# Side-chain preferences of a nanobody against a bacterial cupin

Target, a bacterial cupin type-2 domain-containing protein: MATALLCAGAGCARDSVLERASLGTHAVAGGKAVTRVEVQRLTLPPGFKAGPHTHPGPVVCYVTEGRILFQVKGQPARYYTAGQTIFEPASTPIERFDNDSSSAPATFIATYLLGDQDTELLHRLQ

Starting nanobody (VHH): QVQLVESGGGLVQPGRSLRLSCAASGYTKDDPFMAWYRQAPGKQRELVASIGNKDDTYYADSVKGRFTISRDNGKNTVYLQMNSLKPEDTAVYYCNVFFFEYWGQGTQVTVSS

The site comprises a target strand (R41 to L44), the adjoining P45, P46 and F48, the nearby P105, and the C-terminal tail from E120 onward. The binder's framework residues Y37, Q44 and R45 hydrogen-bond to the strand. Numbering is sequential along each chain rather than by an antibody scheme.

All structures and binding outcomes here are predictions, with no measurements behind them. Each design is made from and compared with the best so far, called the reference.

## CDR2 and the target's prolines

Y58L replaces a CDR2 tyrosine that lies against target P46 and P105. The mutation appears detrimental to predicted binding and is dropped. No reliable pose emerges. Aromatic rings stack well on prolines, and leucine probably cannot supply that flat surface.

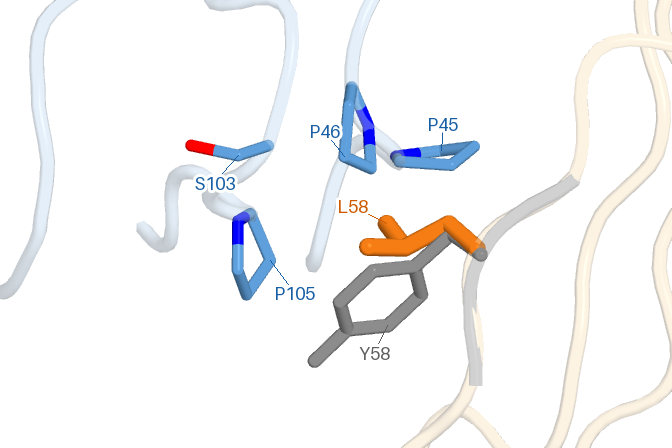
Y58L laid onto the earlier pose, with the old side chain gray, the new one orange, and target P45, P46, S103 and P105 blue. These views use one predicted model apiece and draw its polar contacts as dashes; some don't hold up in repeat predictions, and the text doesn't count them.

Y58P removes the same ring from target P46 and P105. With it in place, the target is predicted to be engaged worse than by the reference, so Y58 stays. The pose is again uncertain. Proline lacks an aromatic face and may also distort the binder's strand.

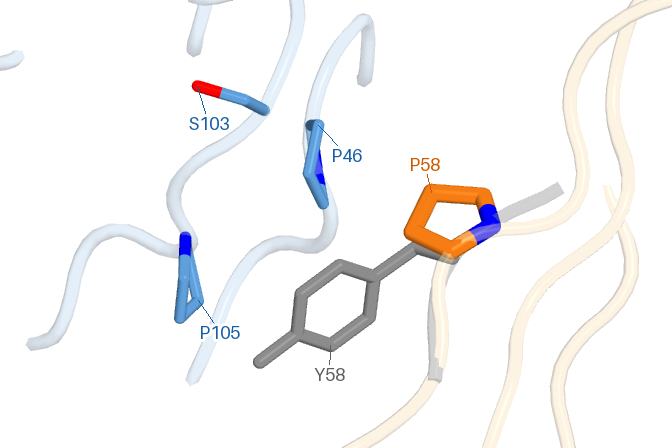
Y58P laid onto the earlier pose, with target P46, S103 and P105.

## CDR3 and the surrounding loops

F98V changes a CDR3 phenylalanine that only grazes target F48 and R124. The variant is a stronger predicted binder than the reference and replaces it. V98 nestles against target L44, P45 and F48, while binder F99 gains target A50. The short, branched side chain seems to fit a hydrophobic recess that the ring cannot enter.

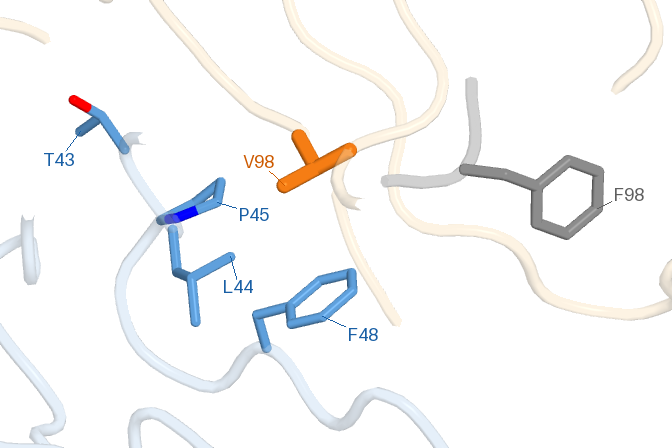
F98V, the old binder laid onto the new pose, with target T43, L44, P45 and F48.

F100W enlarges a ring that now rests on target L122 and R124. It appears beneficial to computed binding and is carried forward. W100 has the same partners, so the gain may come from the broader indole covering more of the leucine and of the arginine's cationic face.

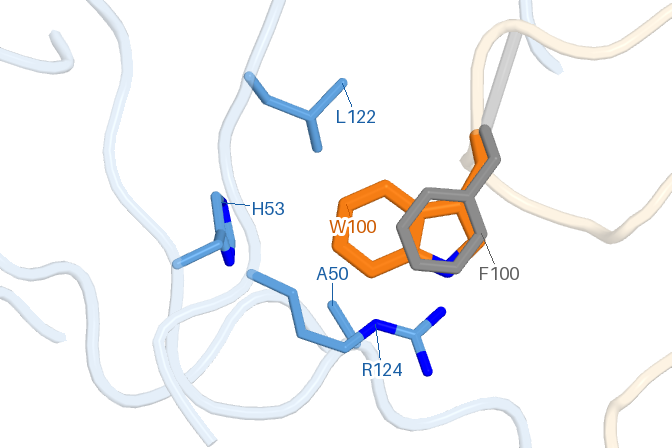
F100W with target A50, H53, L122 and R124.

D56L alters a CDR2 aspartate that has no stable contact with the target. With it in place, modelled engagement is worse than the reference's, and D56 stays. L56 finds no partner either, and binder L47 loses target P105. Exposing a hydrophobic side chain may be costly, but the local contacts do not explain the result.

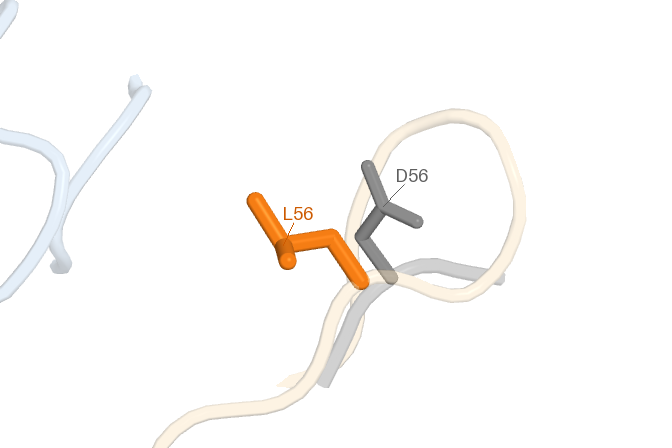
D56L, with no target residue near enough to be drawn.

M34L+E101G pairs a CDR1 position that makes no lasting contact with a CDR3 glutamate that touches target L121 and lies near target E120. The variant is a stronger predicted binder and becomes the reference. Neither new residue holds the target, but binder W100 gains target H53 and H123, and binder V98 renews its contact with target L44. Relief of repulsion between the glutamates is a plausible cause, although neither mutation is tested alone.

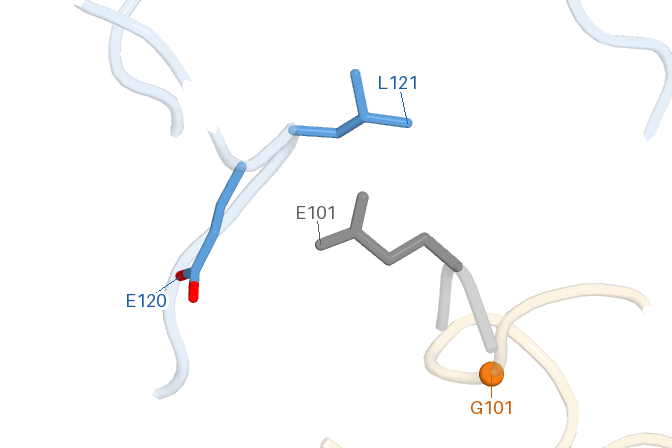
E101G with target E120 and L121.

D31W+V98L changes a CDR1 aspartate salt-bridged to target R124 and the valine seated on target L44, P45 and F48. The pair appears highly detrimental to predicted binding and is discarded. W31 has no steady partner, L98 keeps only target P45 and F48, and binder W100 loses target H53 and H123. Both the missing charge and crowding by the longer leucine could contribute.

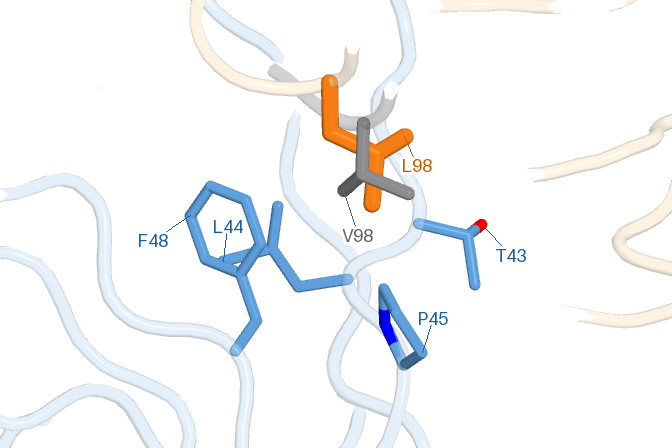
V98L with target T43, L44, P45 and F48.

## CDR1, CDR3 and the target's tail

K29R exchanges a CDR1 lysine that has no regular target partner. With it in place, the target is predicted to be engaged about as well as by the reference, which is retained. R29 reaches target R124, where the added packing may be offset by repulsion between the positive charges.

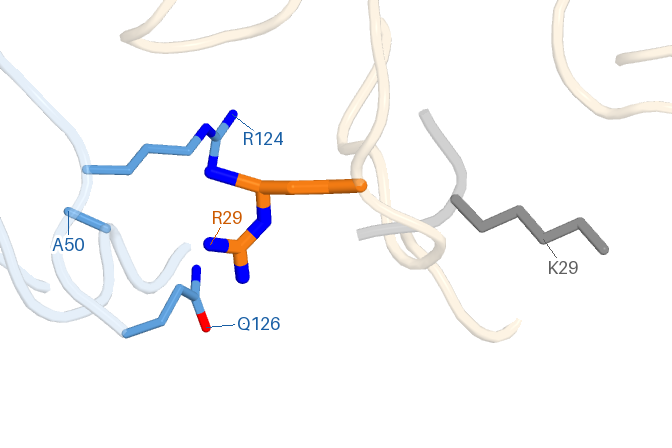
K29R with target A50, R124 and Q126.

D30Y+Y58N+V98S+F99E spans all three CDRs. Binder D30 brushes target R124, Y58 covers target P46 and P105, and V98 sits on target L44, P45 and F48. Binder F99 lies among target L44, F48, A50, H53, F97 and L122. Set against the reference, the variant is a far weaker predicted binder and is dropped. It has no dependable pose. Polar or charged groups facing largely hydrophobic surfaces are the likely problem, though the individual effects cannot be separated.

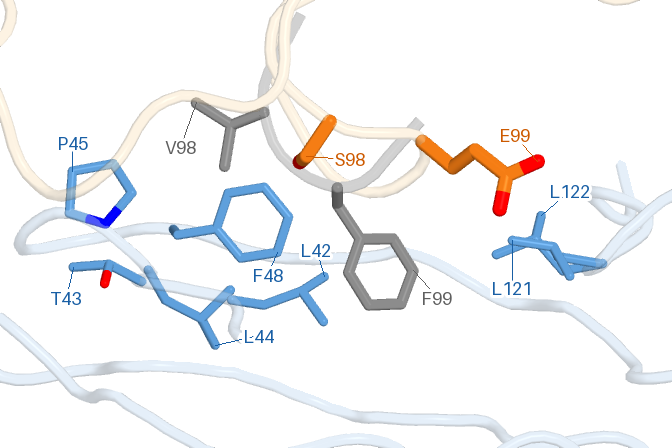
F99E and V98S with target L42, T43, L44, P45, F48, L121 and L122.

D31E lengthens the acid paired with target R124. It appears inconsequential for computed binding and is not adopted. E31 forms the same salt bridge, suggesting that the flexible arginine accommodates either length.

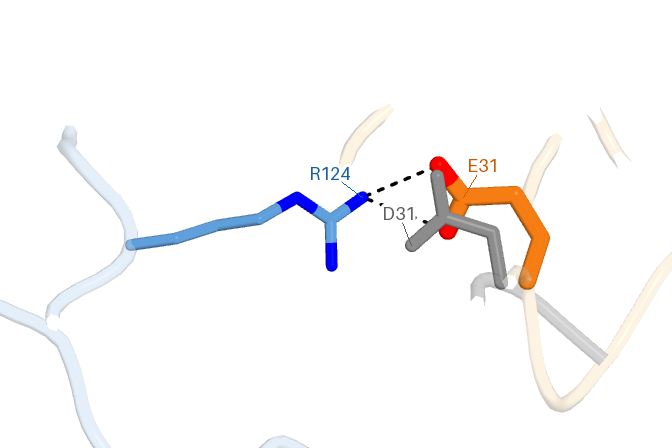
D31E with target R124.

Y102N replaces a CDR3 tyrosine in marginal contact with target E120. With it in place, expected engagement roughly matches that of the reference, which stands. N102 makes no stable contact, and the ring seems to contribute little at this edge.

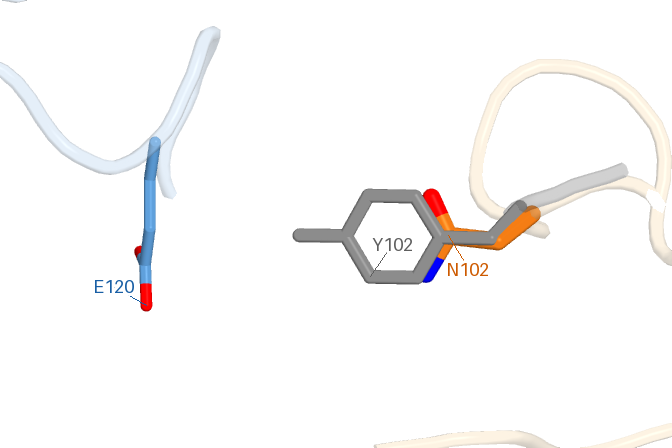
Y102N with target E120.

P32D puts an acid at a CDR1 position where proline has no persistent target contact. The variant is a stronger predicted binder than the reference and succeeds it. D32 forms a salt bridge with target R124 and binder K29 settles against the same arginine, while binder W100 loses target H123. The new charge pair probably drives the gain, perhaps helped by a backbone freed of proline's constraint.

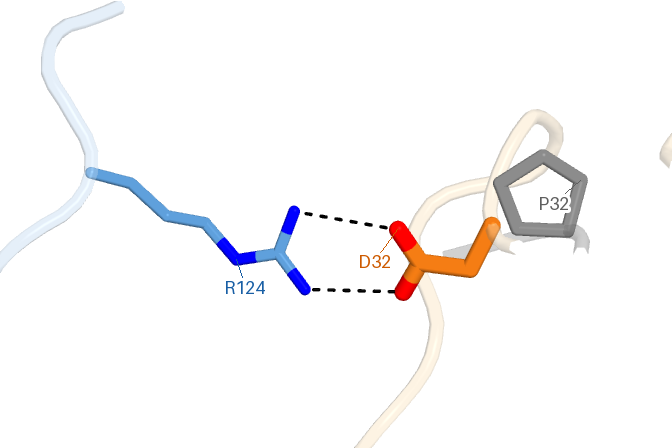
P32D with target R124.

## The target's turn from P45 to F48

D32L+F33W+Y58F+V97S changes the acid bridging to target R124, the ring over target P45, G47 and F48, the tyrosine on target P46 and P105, and a valine without steady target contact. The set appears strongly detrimental to predicted binding and is rejected. No pose is well defined. Loss of the salt bridge, extra bulk at binder position 33, the missing hydroxyl or a less stable CDR3 base could each play a part.

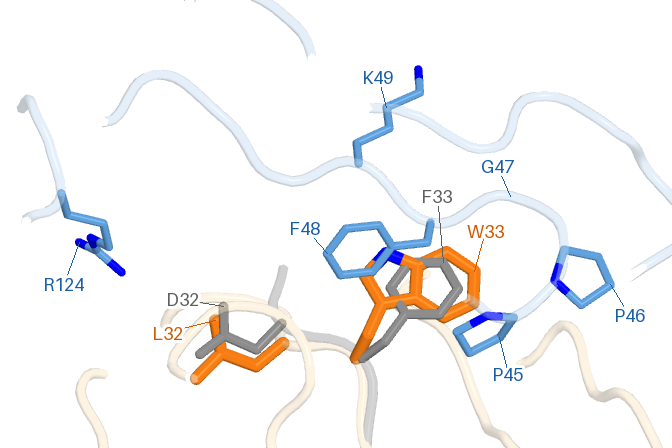
F33W and D32L with target P45, P46, G47, F48, K49 and R124.

Y58W enlarges the ring lying on target P46 and P105. With it in place, the target is engaged about as well in the model as by the reference, so Y58 remains. W58 keeps both prolines and hydrogen-bonds to the backbone of target S103, with no evident net benefit. Taken with the leucine and proline results, this suggests that an aromatic face is what matters here.

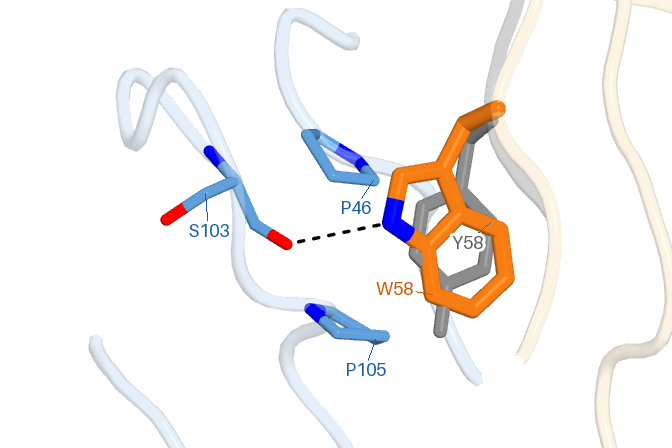
Y58W with target P46, S103 and P105.

S50Y replaces a small CDR2 serine that abuts target P45. Set against the reference, the variant is a much weaker predicted binder and is not kept. It cannot be placed reliably on the target. The gap that serine occupies is probably too narrow for tyrosine, which would push the surfaces apart.

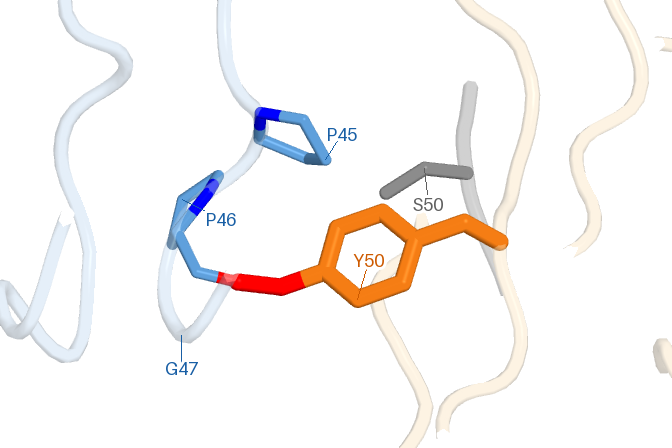
S50Y with target P45, P46 and G47.

## The surface between target F48 and R124

K29A+D32L+F99L+W100H alters two CDR1 residues that contact target R124, along with both central CDR3 aromatics. Binder F99 touches target F48, A50, H53, F97 and L122, and binder W100 touches target H53, L122 and R124. The combination appears severely detrimental to computed binding and is dropped. A29 and L32 lose hold of the target, and binder V98 leaves target P45 and F48. L99 meets target L44, F48, A50, F97 and F108, while H100 meets target H55, F108, Y112 and L122, with a hydrogen bond to Y112. These new contacts apparently cannot make up for those lost, though no one mutation can be blamed.

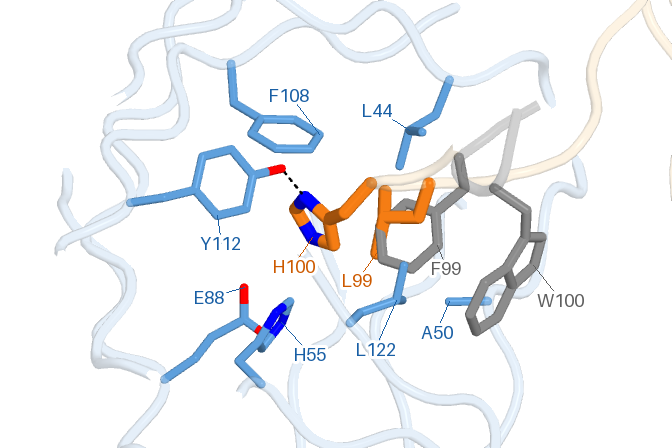
F99L and W100H with target L44, A50, H55, E88, F108, Y112 and L122.

K29R+F33V+N53S+Y102S changes the lysine against target R124, the ring over target P45, G47 and F48, a CDR2 asparagine with no steady partner, and a tyrosine skimming target T119 and E120. With these in place, the target is predicted to be engaged better than by the reference, and all four are carried forward. R29 stays against target R124 despite their like charges and hydrogen-bonds to target Q126. V33 touches only target F48, and neither serine makes a lasting contact. The new hydrogen bond or a looser fit at the turn may help. K29R alone is neutral in an earlier background, however, and the source of the gain is unresolved.

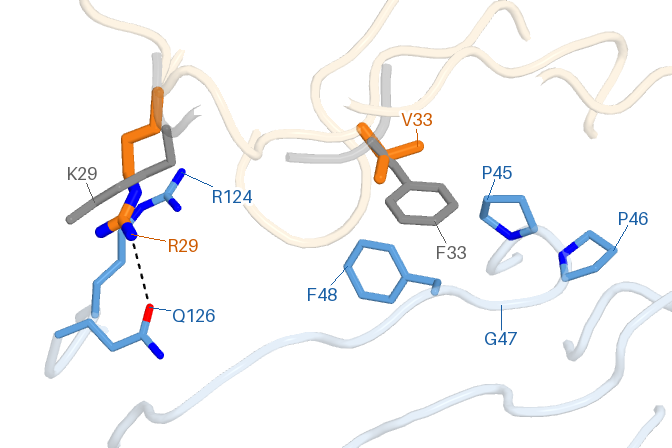
F33V and K29R with target P45, P46, G47, F48, R124 and Q126.

V98F+F99L enlarges the valine on target L44, P45 and F48 and trims the ring among target F48, A50, H53, F97 and L122. The variant is a far weaker predicted binder than the reference and is set aside. The pose shifts: F98 lies on target R124, L99 reaches only target L44 and F48, and binder V33 gains target P45. As in the starting design, phenylalanine at 98 seems excluded from the recess, and losing the ring at 99 may add to the cost.

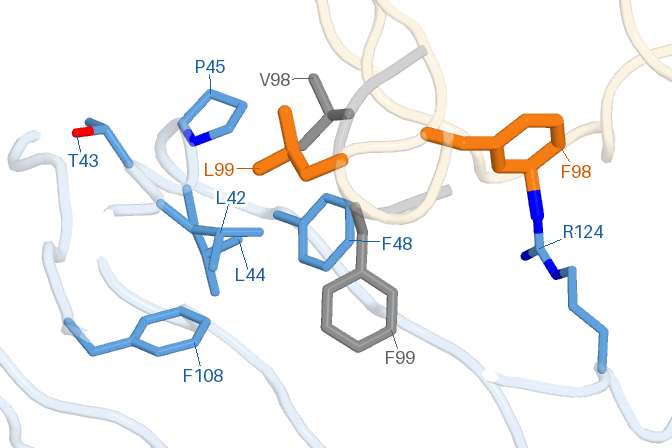
F99L and V98F with target L42, T43, L44, P45, F48, F108 and R124.

D31G+Y58W+V98T+F99V changes the same CDR3 pair around target F48, the tyrosine on target P46 and P105, and an aspartate that now only grazes target Q126. The set appears detrimental to predicted binding and is not adopted. In a shifted pose, G31 has no partner, T98 moves to target R124, and V99 meets target L42, L44 and F48. W58 keeps the prolines and again bonds to the backbone of target S103. Binder W100 trades target H53 and R124 for F48, while binder V33 moves from target F48 to P45 and G47. Since Y58W alone is neutral earlier and D31 has little contact to lose, the CDR3 mutations are the likelier cause.

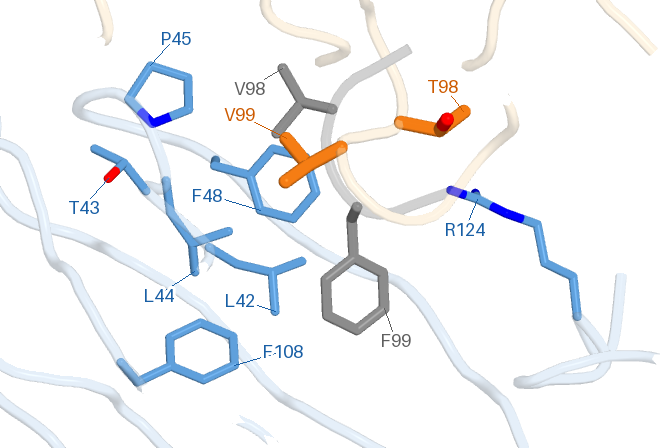
F99V and V98T with target L42, T43, L44, P45, F48, F108 and R124.

## The interface as a whole

The best design carries K29R+P32D+F33V+M34L+N53S+F98V+F100W+E101G+Y102S. It is predicted to bind far better than the starting nanobody, and its interface is modelled with confidence.

Final nanobody: QVQLVESGGGLVQPGRSLRLSCAASGYTRDDDVLAWYRQAPGKQRELVASIGSKDDTYYADSVKGRFTISRDNGKNTVYLQMNSLKPEDTAVYYCNVVFWGSWGQGTQVTVSS

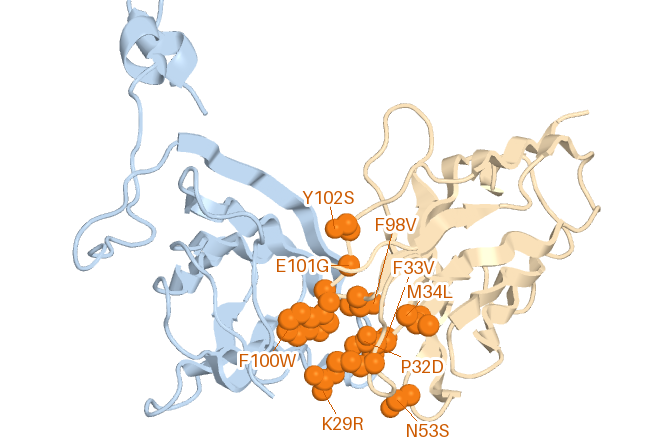
The final complex, with the target pale blue, the binder pale orange, and side chains that differ from the start as orange spheres.

The predictions favor a hydrophobic CDR3 with closely matched shapes: a compact valine at 98 against target L44, P45 and F48, phenylalanine at 99 between target F48, F97 and L122, and tryptophan at 100 across target H53, L122 and R124. The case for F99 is less direct, because it is only ever changed alongside other residues. Near the target's tail, they favor an acid at binder position 32 to pair with target R124, and probably no acid at binder position 101 beside target E120.

At the target's prolines, the preferred binder has tyrosine or tryptophan at 58 and a small residue at 50, while its framework Y37 and R45, which are never varied, keep their hydrogen bonds to the target strand. Binder positions 29, 31 and 102 tolerate the single substitutions tried. The predictions argue against bulk at 50 or 98, a nonaromatic residue at 58, leucine at 56, and combinations that make 98 polar or remove the ring from 99.